# Nanobody variants against a bacterial DUF3303 protein

The target was a bacterial DUF3303 domain-containing protein, possibly a single domain of a longer chain.

Target sequence: MWYISVFDAKESASRSDLNRERAEWVRKNMDKTLKARCRTVKRYEVLGSSPQKIFLVIETDDPAALNLLSVHFGDIWNSVTHPVVDREIAAALEEDHSVIGG

The site comprised helical residues Val26, Asp31, Lys32, Thr33, Lys35, Ala36 and Arg37, loop residues Asn29, Cys38 and Asp61, and strand residue Arg39. The binder was a 122-residue nanobody.

Starting binder sequence: EVQLQASGGGLVQAGGSLRLSCAASGSGFKVLVMAWYRQSPGKERELVAKSADDYTLYADSVKGRFTISNDAAKNTVDLQMNSLKPEDTAVYYCNAWVEDLDSDYLDKYDVWGQGTQVTVSS

The predicted pose of the binder on its target:
């Protein structure tokens, strides 16, 4: 199943806090952990954003792996994770009519 | 630079077993994750299994039949395939996600093997 996680750095987070968290991410090799537990992991950093903003696009059959993100980022990032589907508008219309009794 | 060498494919009867092996060779890299993918005619390449340290991940279609194992000291990954079915027929690709040790920024990238044919006859 596919997920989009949106991370917004808290306005209260200092540059020092953000740098320390990035260093800890590298030290813990969290990229390796996500890559191992998920089918697909893509990270997009918003250019020129202050505070910083990150999108993660994740495909996984183990949604518990998403807790690694919230545990690691929760102190200085606001985050929201959305389960998502890739549907064309016409296909979505047909499917939703059949489910809702349309 | 890193290269992957895969072996162990072939023809086997349904219900039989095969063991695929893959070795990463070269210099200036560290293997982080190793995986097996497969591609059947007319289908997209799909993940079969991943292995990294204590983590393993399997496709639902192979759970209980296939076992992935790695040897970090040798940079090898094996796939033991038991109870093979005709639908397991595919080209199997070894994959490694590696860290470039010569990079100041610890760049990471995928490396792919050439693929090995597995054919399961009824």
């Amino acid at each position: 199943m596919w997920y989009i996680s949106v991370f917004d750095a808290k306005e209260s987070a200092s540059r020092s806090d953000l740098n320390r968290e990035r260093a800890e991410w590298v030290r813990k090799n969290m990229d390796k952990t996500l890559k191992a537990r998920c089918r697909t992991v893509k990270r997009y950093e918003v250019l020129g954003s202050s505070p910083q903003k990150i999108f993660l696009v994740i495909e996984t059959d183990d949604p518990a792996a998403l807790n690694l993100l919230s545990v690691h980022f929760g102190d200085i990032w606001n985050s929201v994770t959305h389960p998502v589907v890739d549907r064309e508008i016409a296909a979505a219309l047909e499917e939703d009519h059949s489910v809702i009794g349309g | 630079e890193v290269q992957l060498q895969a072996s162990g494919g072939g023809l086997v009867q349904a219900g039989g077993s095969l063991r695929l092996s893959c070795a990463a060779s070269g210099s200036g890299f560290k293997v982080l994750v190793m995986a097996w993918y497969r591609q059947s005619p007319g289908k997209e390449r799909e993940l079969v299994a991943k292995s990294a340290d204590d983590y393993t991940l399997y496709a639902d279609s192979v759970k209980g039949r296939f076992t992935i194992s790695n040897d970090a000291a040798k940079n090898t990954v094996d796939l033991q395939m038991n109870s093979l079915k005709p639908e397991d027929t595919a080209v199997y690709y070894c994959n490694a996600w590696v860290e470039d040790l010569d990079s100041d920024y610890l760049d990471k990238y995928d490396v792919w093997g050439q693929g090995t044919q597995v054919t399961v006859s009824s």

Nothing here was made or tested; all structures and binding effects were computed. Numbering runs sequentially along each chain, without an antibody scheme. Each variant changed the incumbent, the best binder so far, and was compared with it.

## Variant 1

Asp53Asn + Tyr55Phe + Leu57Phe, all in CDR2, was disfavored by the calculation. Originally, binder Asp53 formed a salt bridge with target Lys32, while Tyr55 lay against target Thr33 and Arg37, and Leu57 against Arg37. The variant could not be placed reliably, leaving the effects of the lost charge, lost hydroxyl and added bulk unresolved.

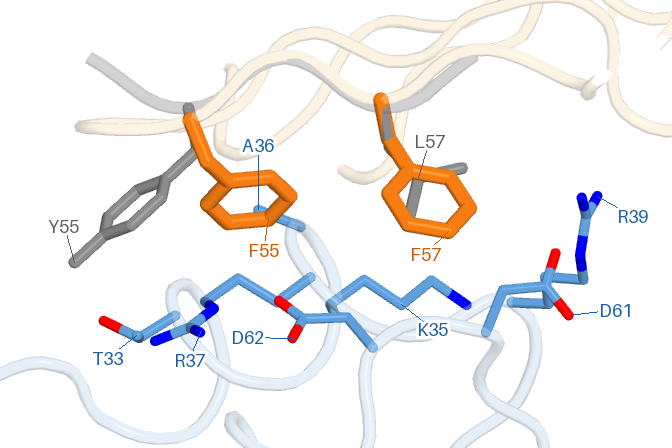
Leu57Phe and Tyr55Phe overlaid on the earlier pose near target Thr33, Arg37 and Arg39, with old side chains gray, new ones orange and target residues blue. Only one of the repeated predictions is pictured each time, with dashes for its possible hydrogen bonds; a bond that most other predictions lack is treated as absent in the text.

## Variant 2

Lys108Asn in CDR3 was predicted to be damaging. The lysine had paired with target Asp31, a salt bridge that short, neutral asparagine cannot make. No dependable binding geometry emerged.

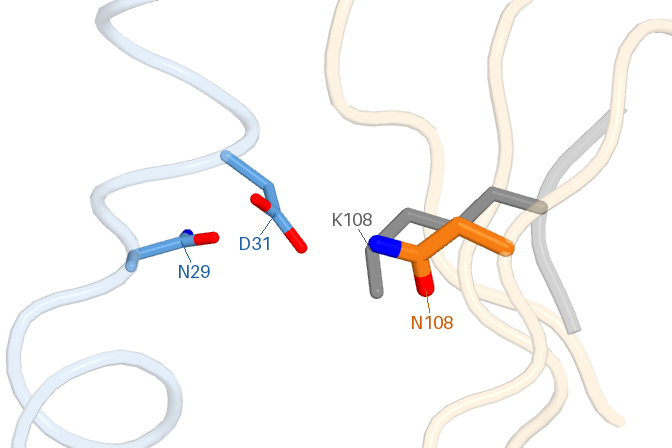
Lys108Asn with target Asn29 and Asp31.

## Variant 3

The calculation strongly favored Lys108Arg, which became the incumbent. Arginine kept the salt bridge to target Asp31, packed against that residue and added a hydrogen bond to target Asn29. Its broad guanidinium group probably bridged neighboring acceptors better than lysine's amine. Elsewhere, binder Tyr55, Trp97 and Leu106 gained packing against target Ala36, Lys32 and Val26, respectively.

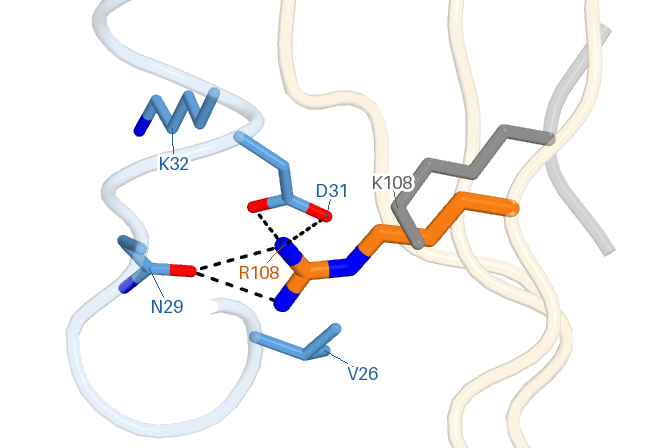
Lys108Arg with target Val26, Asn29, Asp31 and Lys32.

## Variant 4

Lys30Glu in CDR1 was predicted to be tolerated, with no clear gain, and was not kept. Neither side chain touched the target consistently, which may explain why reversing the charge mattered so little.

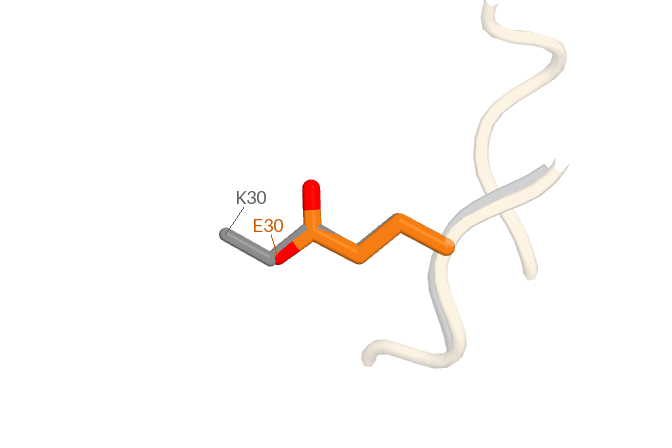
Lys30Glu, with no target residue near enough to draw.

## Variant 5

Asp54Glu + Leu106Gly was predicted to be advantageous, and both changes were carried forward. CDR2 position 54 had no lasting target contact in either form. In CDR3, leucine had rested against target Val26, which glycine only grazed. Binder Arg108 also lost its packing against target Asp31, and binder Asp110 its salt bridge to target Lys35. These losses did not explain the improvement, and neither change was tried alone.

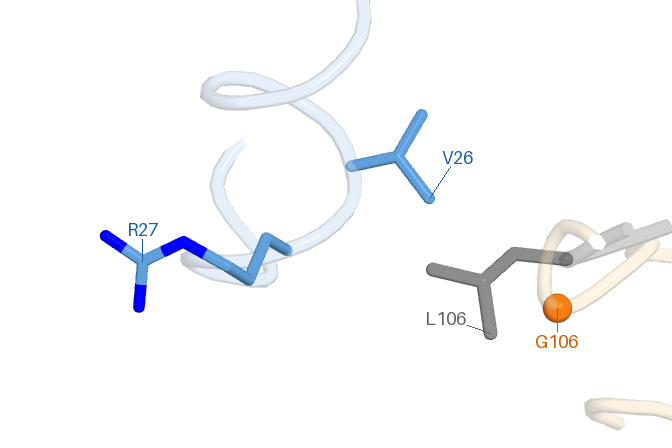
Leu106Gly with target Val26 and Arg27.

## Variant 6

Leu57Ile + Tyr58Phe + Arg108Asn was strongly disfavored by the calculation. Ile57 preserved the leucine's packing along target Arg37, Cys38 and Arg39, and Phe58 kept the backbone hydrogen bond to Arg39. Asn108, however, gave up the arginine's salt bridge to target Asp31 and its hydrogen bonds to Asn29 and the Val26 backbone, making it the likeliest cause. Binder Tyr55 also left target Thr33.

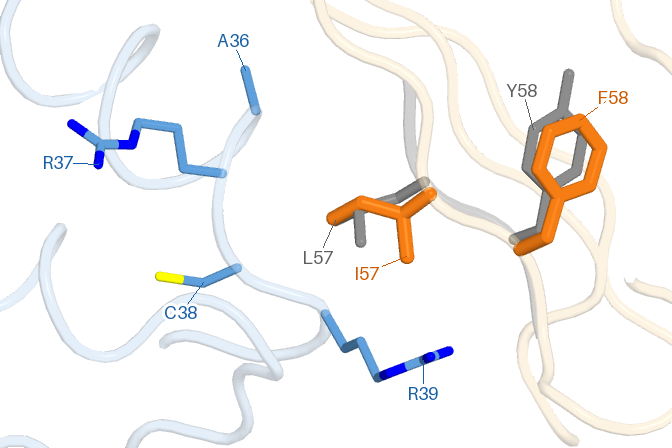
Leu57Ile and Tyr58Phe with target Ala36, Arg37, Cys38 and Arg39.

## Variant 7

Tyr55Phe + Arg108Glu + Asp110Asn was predicted to be very damaging. No reliable pose was found. Glu108 would bring a negative charge toward target Asp31, plausibly turning attraction into repulsion. The changes to Tyr55, which had covered target Thr33, Ala36 and Arg37, and to Asp110, which only brushed target Lys35, could also have contributed.

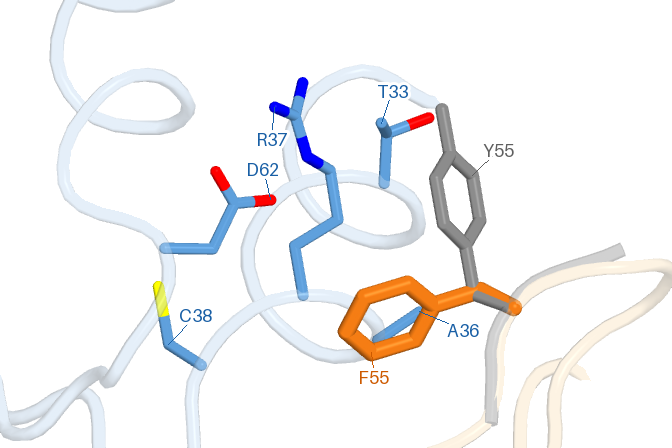
Tyr55Phe overlaid on the earlier pose near target Thr33, Ala36 and Arg37.

## Variant 8

The calculation heavily disfavored Lys50Trp. This CDR2 lysine had hydrogen-bonded to the backbone of target Lys35 and Cys38 while lying against Ala36. A flexible chain ending in an amine suits backbone carbonyls exposed at a helix end. A rigid indole probably could not reproduce that fit, and the variant's placement was uncertain.

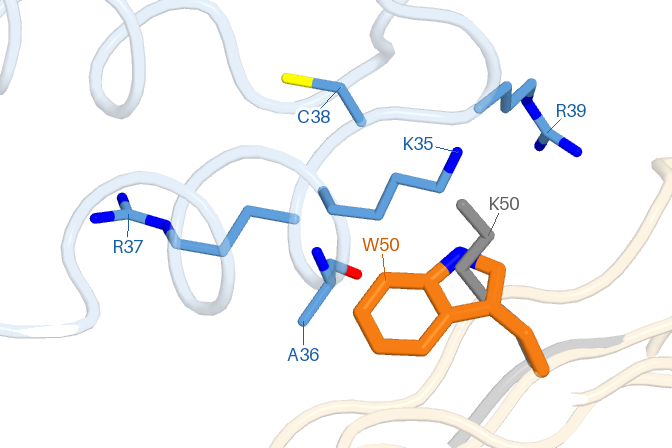
Lys50Trp overlaid on the earlier pose near target Lys35, Ala36 and Cys38.

## Variant 9

Tyr55Leu + Leu57Pro + Ala59Phe was predicted to be severely damaging. These CDR2 changes removed the ring over target Thr33, Ala36 and Arg37, constrained the backbone beside target Arg37 through Arg39, and added bulk where alanine had scarcely reached Arg39. Without a trustworthy pose, none could be singled out.

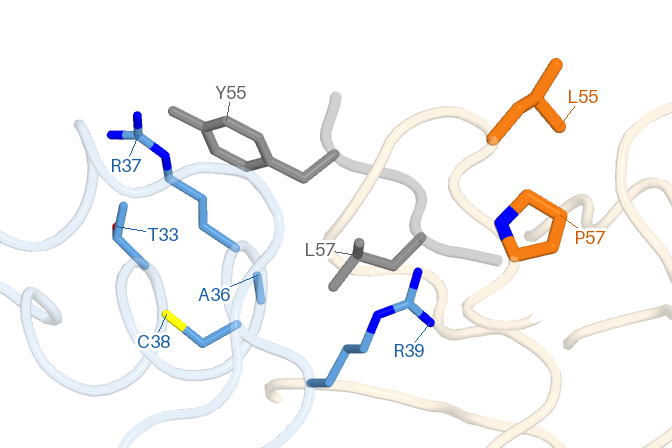
Tyr55Leu and Leu57Pro overlaid on the earlier pose near target Thr33, Arg37 and Arg39.

## Variant 10

Ala52Leu + Arg108Pro was strongly disfavored by the calculation. The complex could not be modelled with confidence. Proline offers neither charge nor hydrogen-bond donors to target Asp31 and Asn29. In CDR2, leucine may also have crowded target Ala36, which the alanine had just touched.

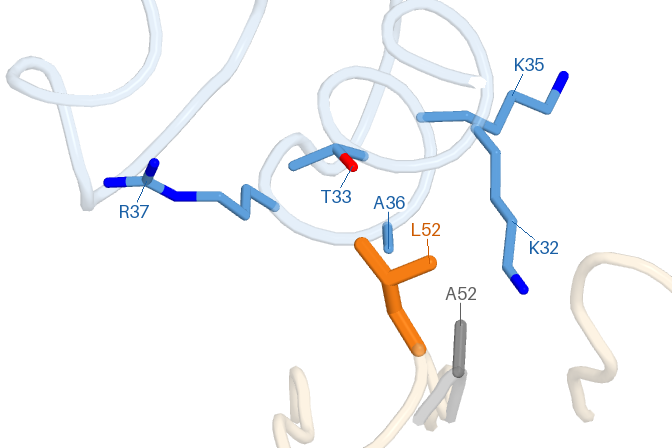
Ala52Leu overlaid on the earlier pose near target Lys32, Lys35 and Ala36.

## Variant 11

Tyr55Arg alone was predicted to be highly damaging. Tyrosine had spread its ring across target Thr33, Ala36 and Arg37, whereas the variant found no convincing position. Losing that flat surface and introducing a positive charge near Arg37 were both plausible causes.

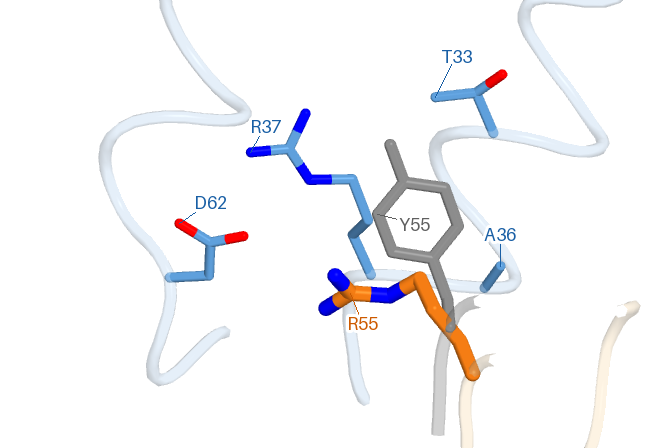
Tyr55Arg with target Thr33, Ala36, Arg37 and Asp62.

## Variant 12

The calculation sharply disfavored the CDR3 combination Trp97Phe + Asp104Pro + Arg108Asn. Tryptophan had spanned target Asp31, Lys32 and Lys35, but the smaller phenylalanine missed Lys32. Asn108 retained only a hydrogen bond to Asp31, and position 104 remained out of contact. Binder Tyr55 slipped from target Thr33 and Ala36. Regained contacts, binder Val33 with target Ala36 and binder Asp110 with target Lys35, apparently could not compensate.

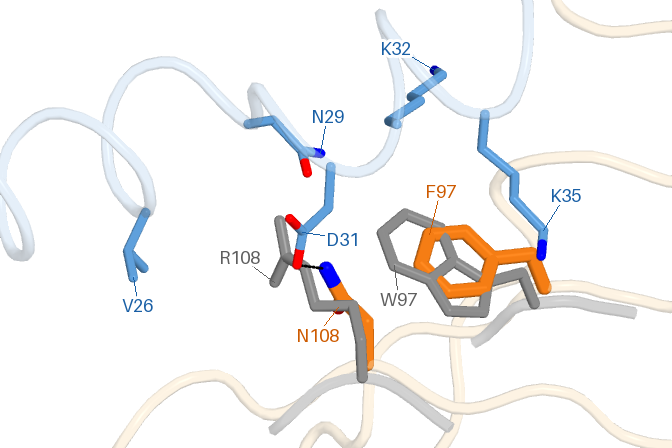
Trp97Phe and Arg108Asn with target Asn29, Asp31, Lys32 and Lys35.

## Variant 13

Ala59Val was predicted to be tolerated but essentially neutral, so the incumbent stood. Valine packed against target Arg39 more fully than alanine, while binder Tyr58 lost its backbone hydrogen bond to the same residue. The two effects may have cancelled.

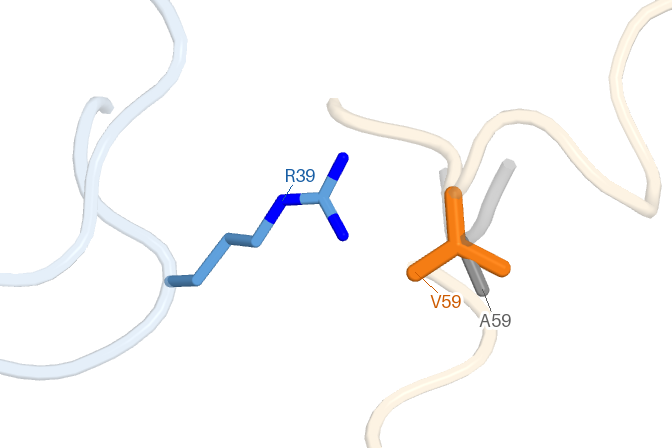
Ala59Val with target Arg39.

## Variant 14

Leu32Glu + Leu57Thr + Trp97Tyr was strongly disfavored by the calculation. In CDR1, Glu32 kept the leucine's packing against target Lys32 and added a salt bridge to it and a hydrogen bond to target Asn29. Binder Val33 also regained target Ala36, and Asp110 its bridge to Lys35.

However, Thr57 only skimmed the target and Tyr97 missed target Lys32. Binder Tyr55 lost target Thr33 and Ala36, and Arg108 lost its bridge to Asp31. The new polar contacts seemingly came at the expense of more valuable ones.

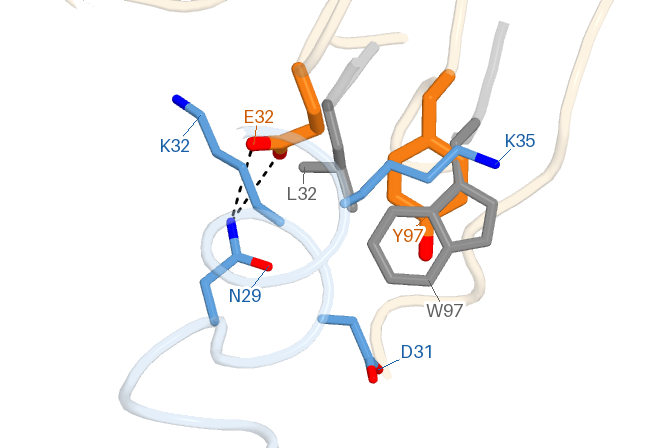
Trp97Tyr and Leu32Glu with target Asn29, Asp31, Lys32 and Lys35.

## Variant 15

Val33Thr in CDR1 was predicted to be damaging. Valine had packed against target Lys35, whereas threonine merely grazed target Lys32. Although binder Arg108 regained packing against target Asp31, the result suggested that a methyl suited the lysine's hydrocarbon stem better than a hydroxyl.

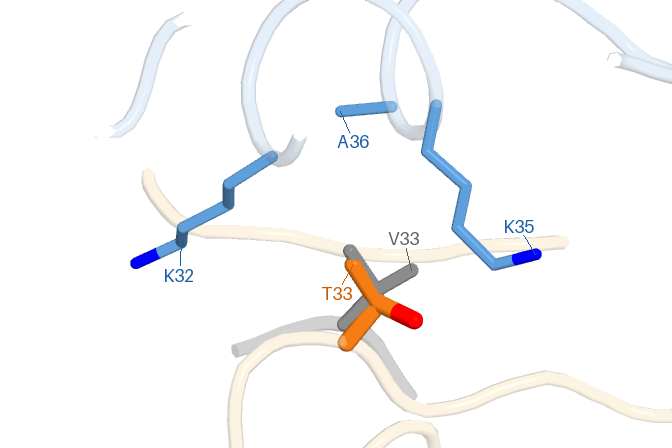
Val33Thr with target Lys32, Lys35 and Ala36.

## Variant 16

Leu32Glu + Ala52Leu + Leu57Gln was predicted to be very damaging. Polar side chains replaced the leucines lying against target Lys32 and Arg37 through Arg39, and bulk was added beside target Ala36. The pose was too uncertain to apportion the loss.

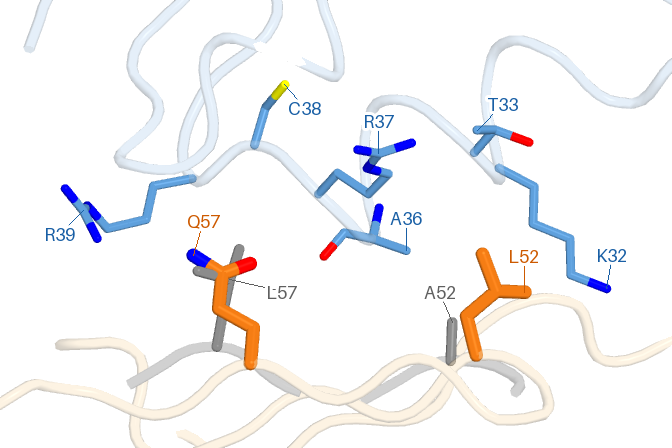
Leu57Gln and Ala52Leu with target Ala36, Arg37, Cys38 and Arg39.

## Variant 17

On its own, Arg108Asn was heavily disfavored by the calculation. Asparagine hardly reached target Asp31 and made none of the arginine's bonds to it, Asn29 or Val26. Binder Trp97 lost target Lys32, though Asp110 recovered its bridge to target Lys35. This change alone could therefore account for the large setbacks in variants 6 and 12.

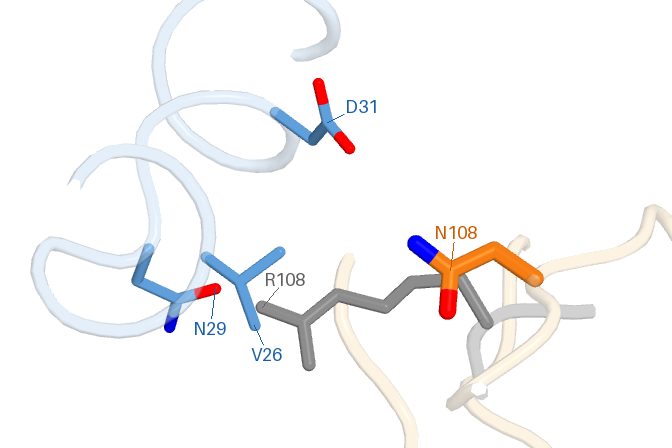
Arg108Asn with target Val26, Asn29 and Asp31.

## Variant 18

Leu32Asn + Lys50Asn + Tyr55Phe was predicted to be severely damaging. No credible pose resulted. Asn50 was probably too short to reach the backbone of target Lys35 and Cys38, but reduced packing against target Lys32 or the missing hydroxyl at binder position 55 may also have mattered.

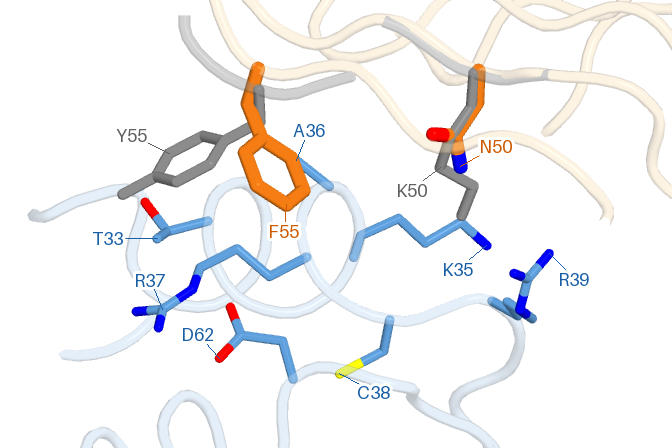
Tyr55Phe and Lys50Asn overlaid on the earlier pose near target Lys35, Ala36, Arg37 and Cys38.

## Variant 19

The calculation favored Val31Thr + Leu57Ile + Asp107Tyr, and all were kept. Binder positions 31 in CDR1 and 107 in CDR3 made no stable target contact before or after. Ile57 covered target Arg37, Cys38 and Arg39 as leucine had. Binder Arg108 gained packing against target Val26, hinting at an indirect adjustment that could not be assigned to one change.

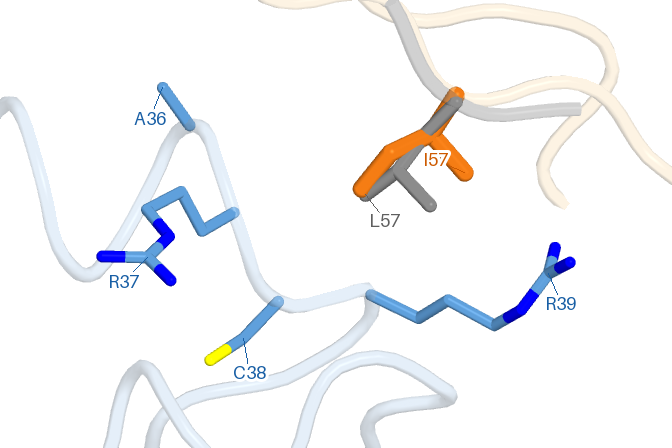
Leu57Ile with target Ala36, Arg37, Cys38 and Arg39.

## The final design

Variant 19 was the best overall and was strongly favored over the start, with a confidently predicted interface. It carried Val31Thr + Asp54Glu + Leu57Ile + Leu106Gly + Asp107Tyr + Lys108Arg.

Final binder sequence: EVQLQASGGGLVQAGGSLRLSCAASGSGFKTLVMAWYRQSPGKERELVAKSADEYTIYADSVKGRFTISNDAAKNTVDLQMNSLKPEDTAVYYCNAWVEDLDSDYGYRYDVWGQGTQVTVSS

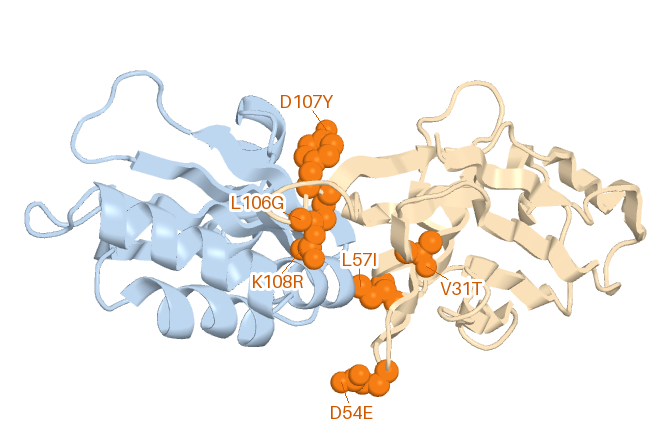
The final complex, with the target pale blue, the binder pale orange and side chains differing from the start as orange spheres.

## What this target wants from a binder

The predictions favored a long, positive hydrogen-bond donor at binder position 108, facing target Asp31 and Asn29. Arginine clearly surpassed lysine, the only gain traced to a single change. They also favored keeping Lys50 against the target backbone at Lys35, Cys38 and, in the final model, Arg39.

Around these anchors, the models preferred aromatic or aliphatic packing: Tyr55 over target Thr33, Ala36 and Arg37, valine at binder position 33, and leucine or isoleucine at 57 along target Arg37 through Arg39. Binder Trp97 across target Asp31, Lys32 and Lys35, and binder Leu32 and Asp53 against target Lys32, also persisted. Evidence for these and for position 57 came only from combined changes.

The predictions argued against short, neutral or acidic residues at binder position 108, tryptophan at 50, arginine at 55 and threonine at 33. Like-charge pairs remained between binder framework Asp60 and target Asp61, and between binder Lys63 and target Arg39; relieving them was not explored.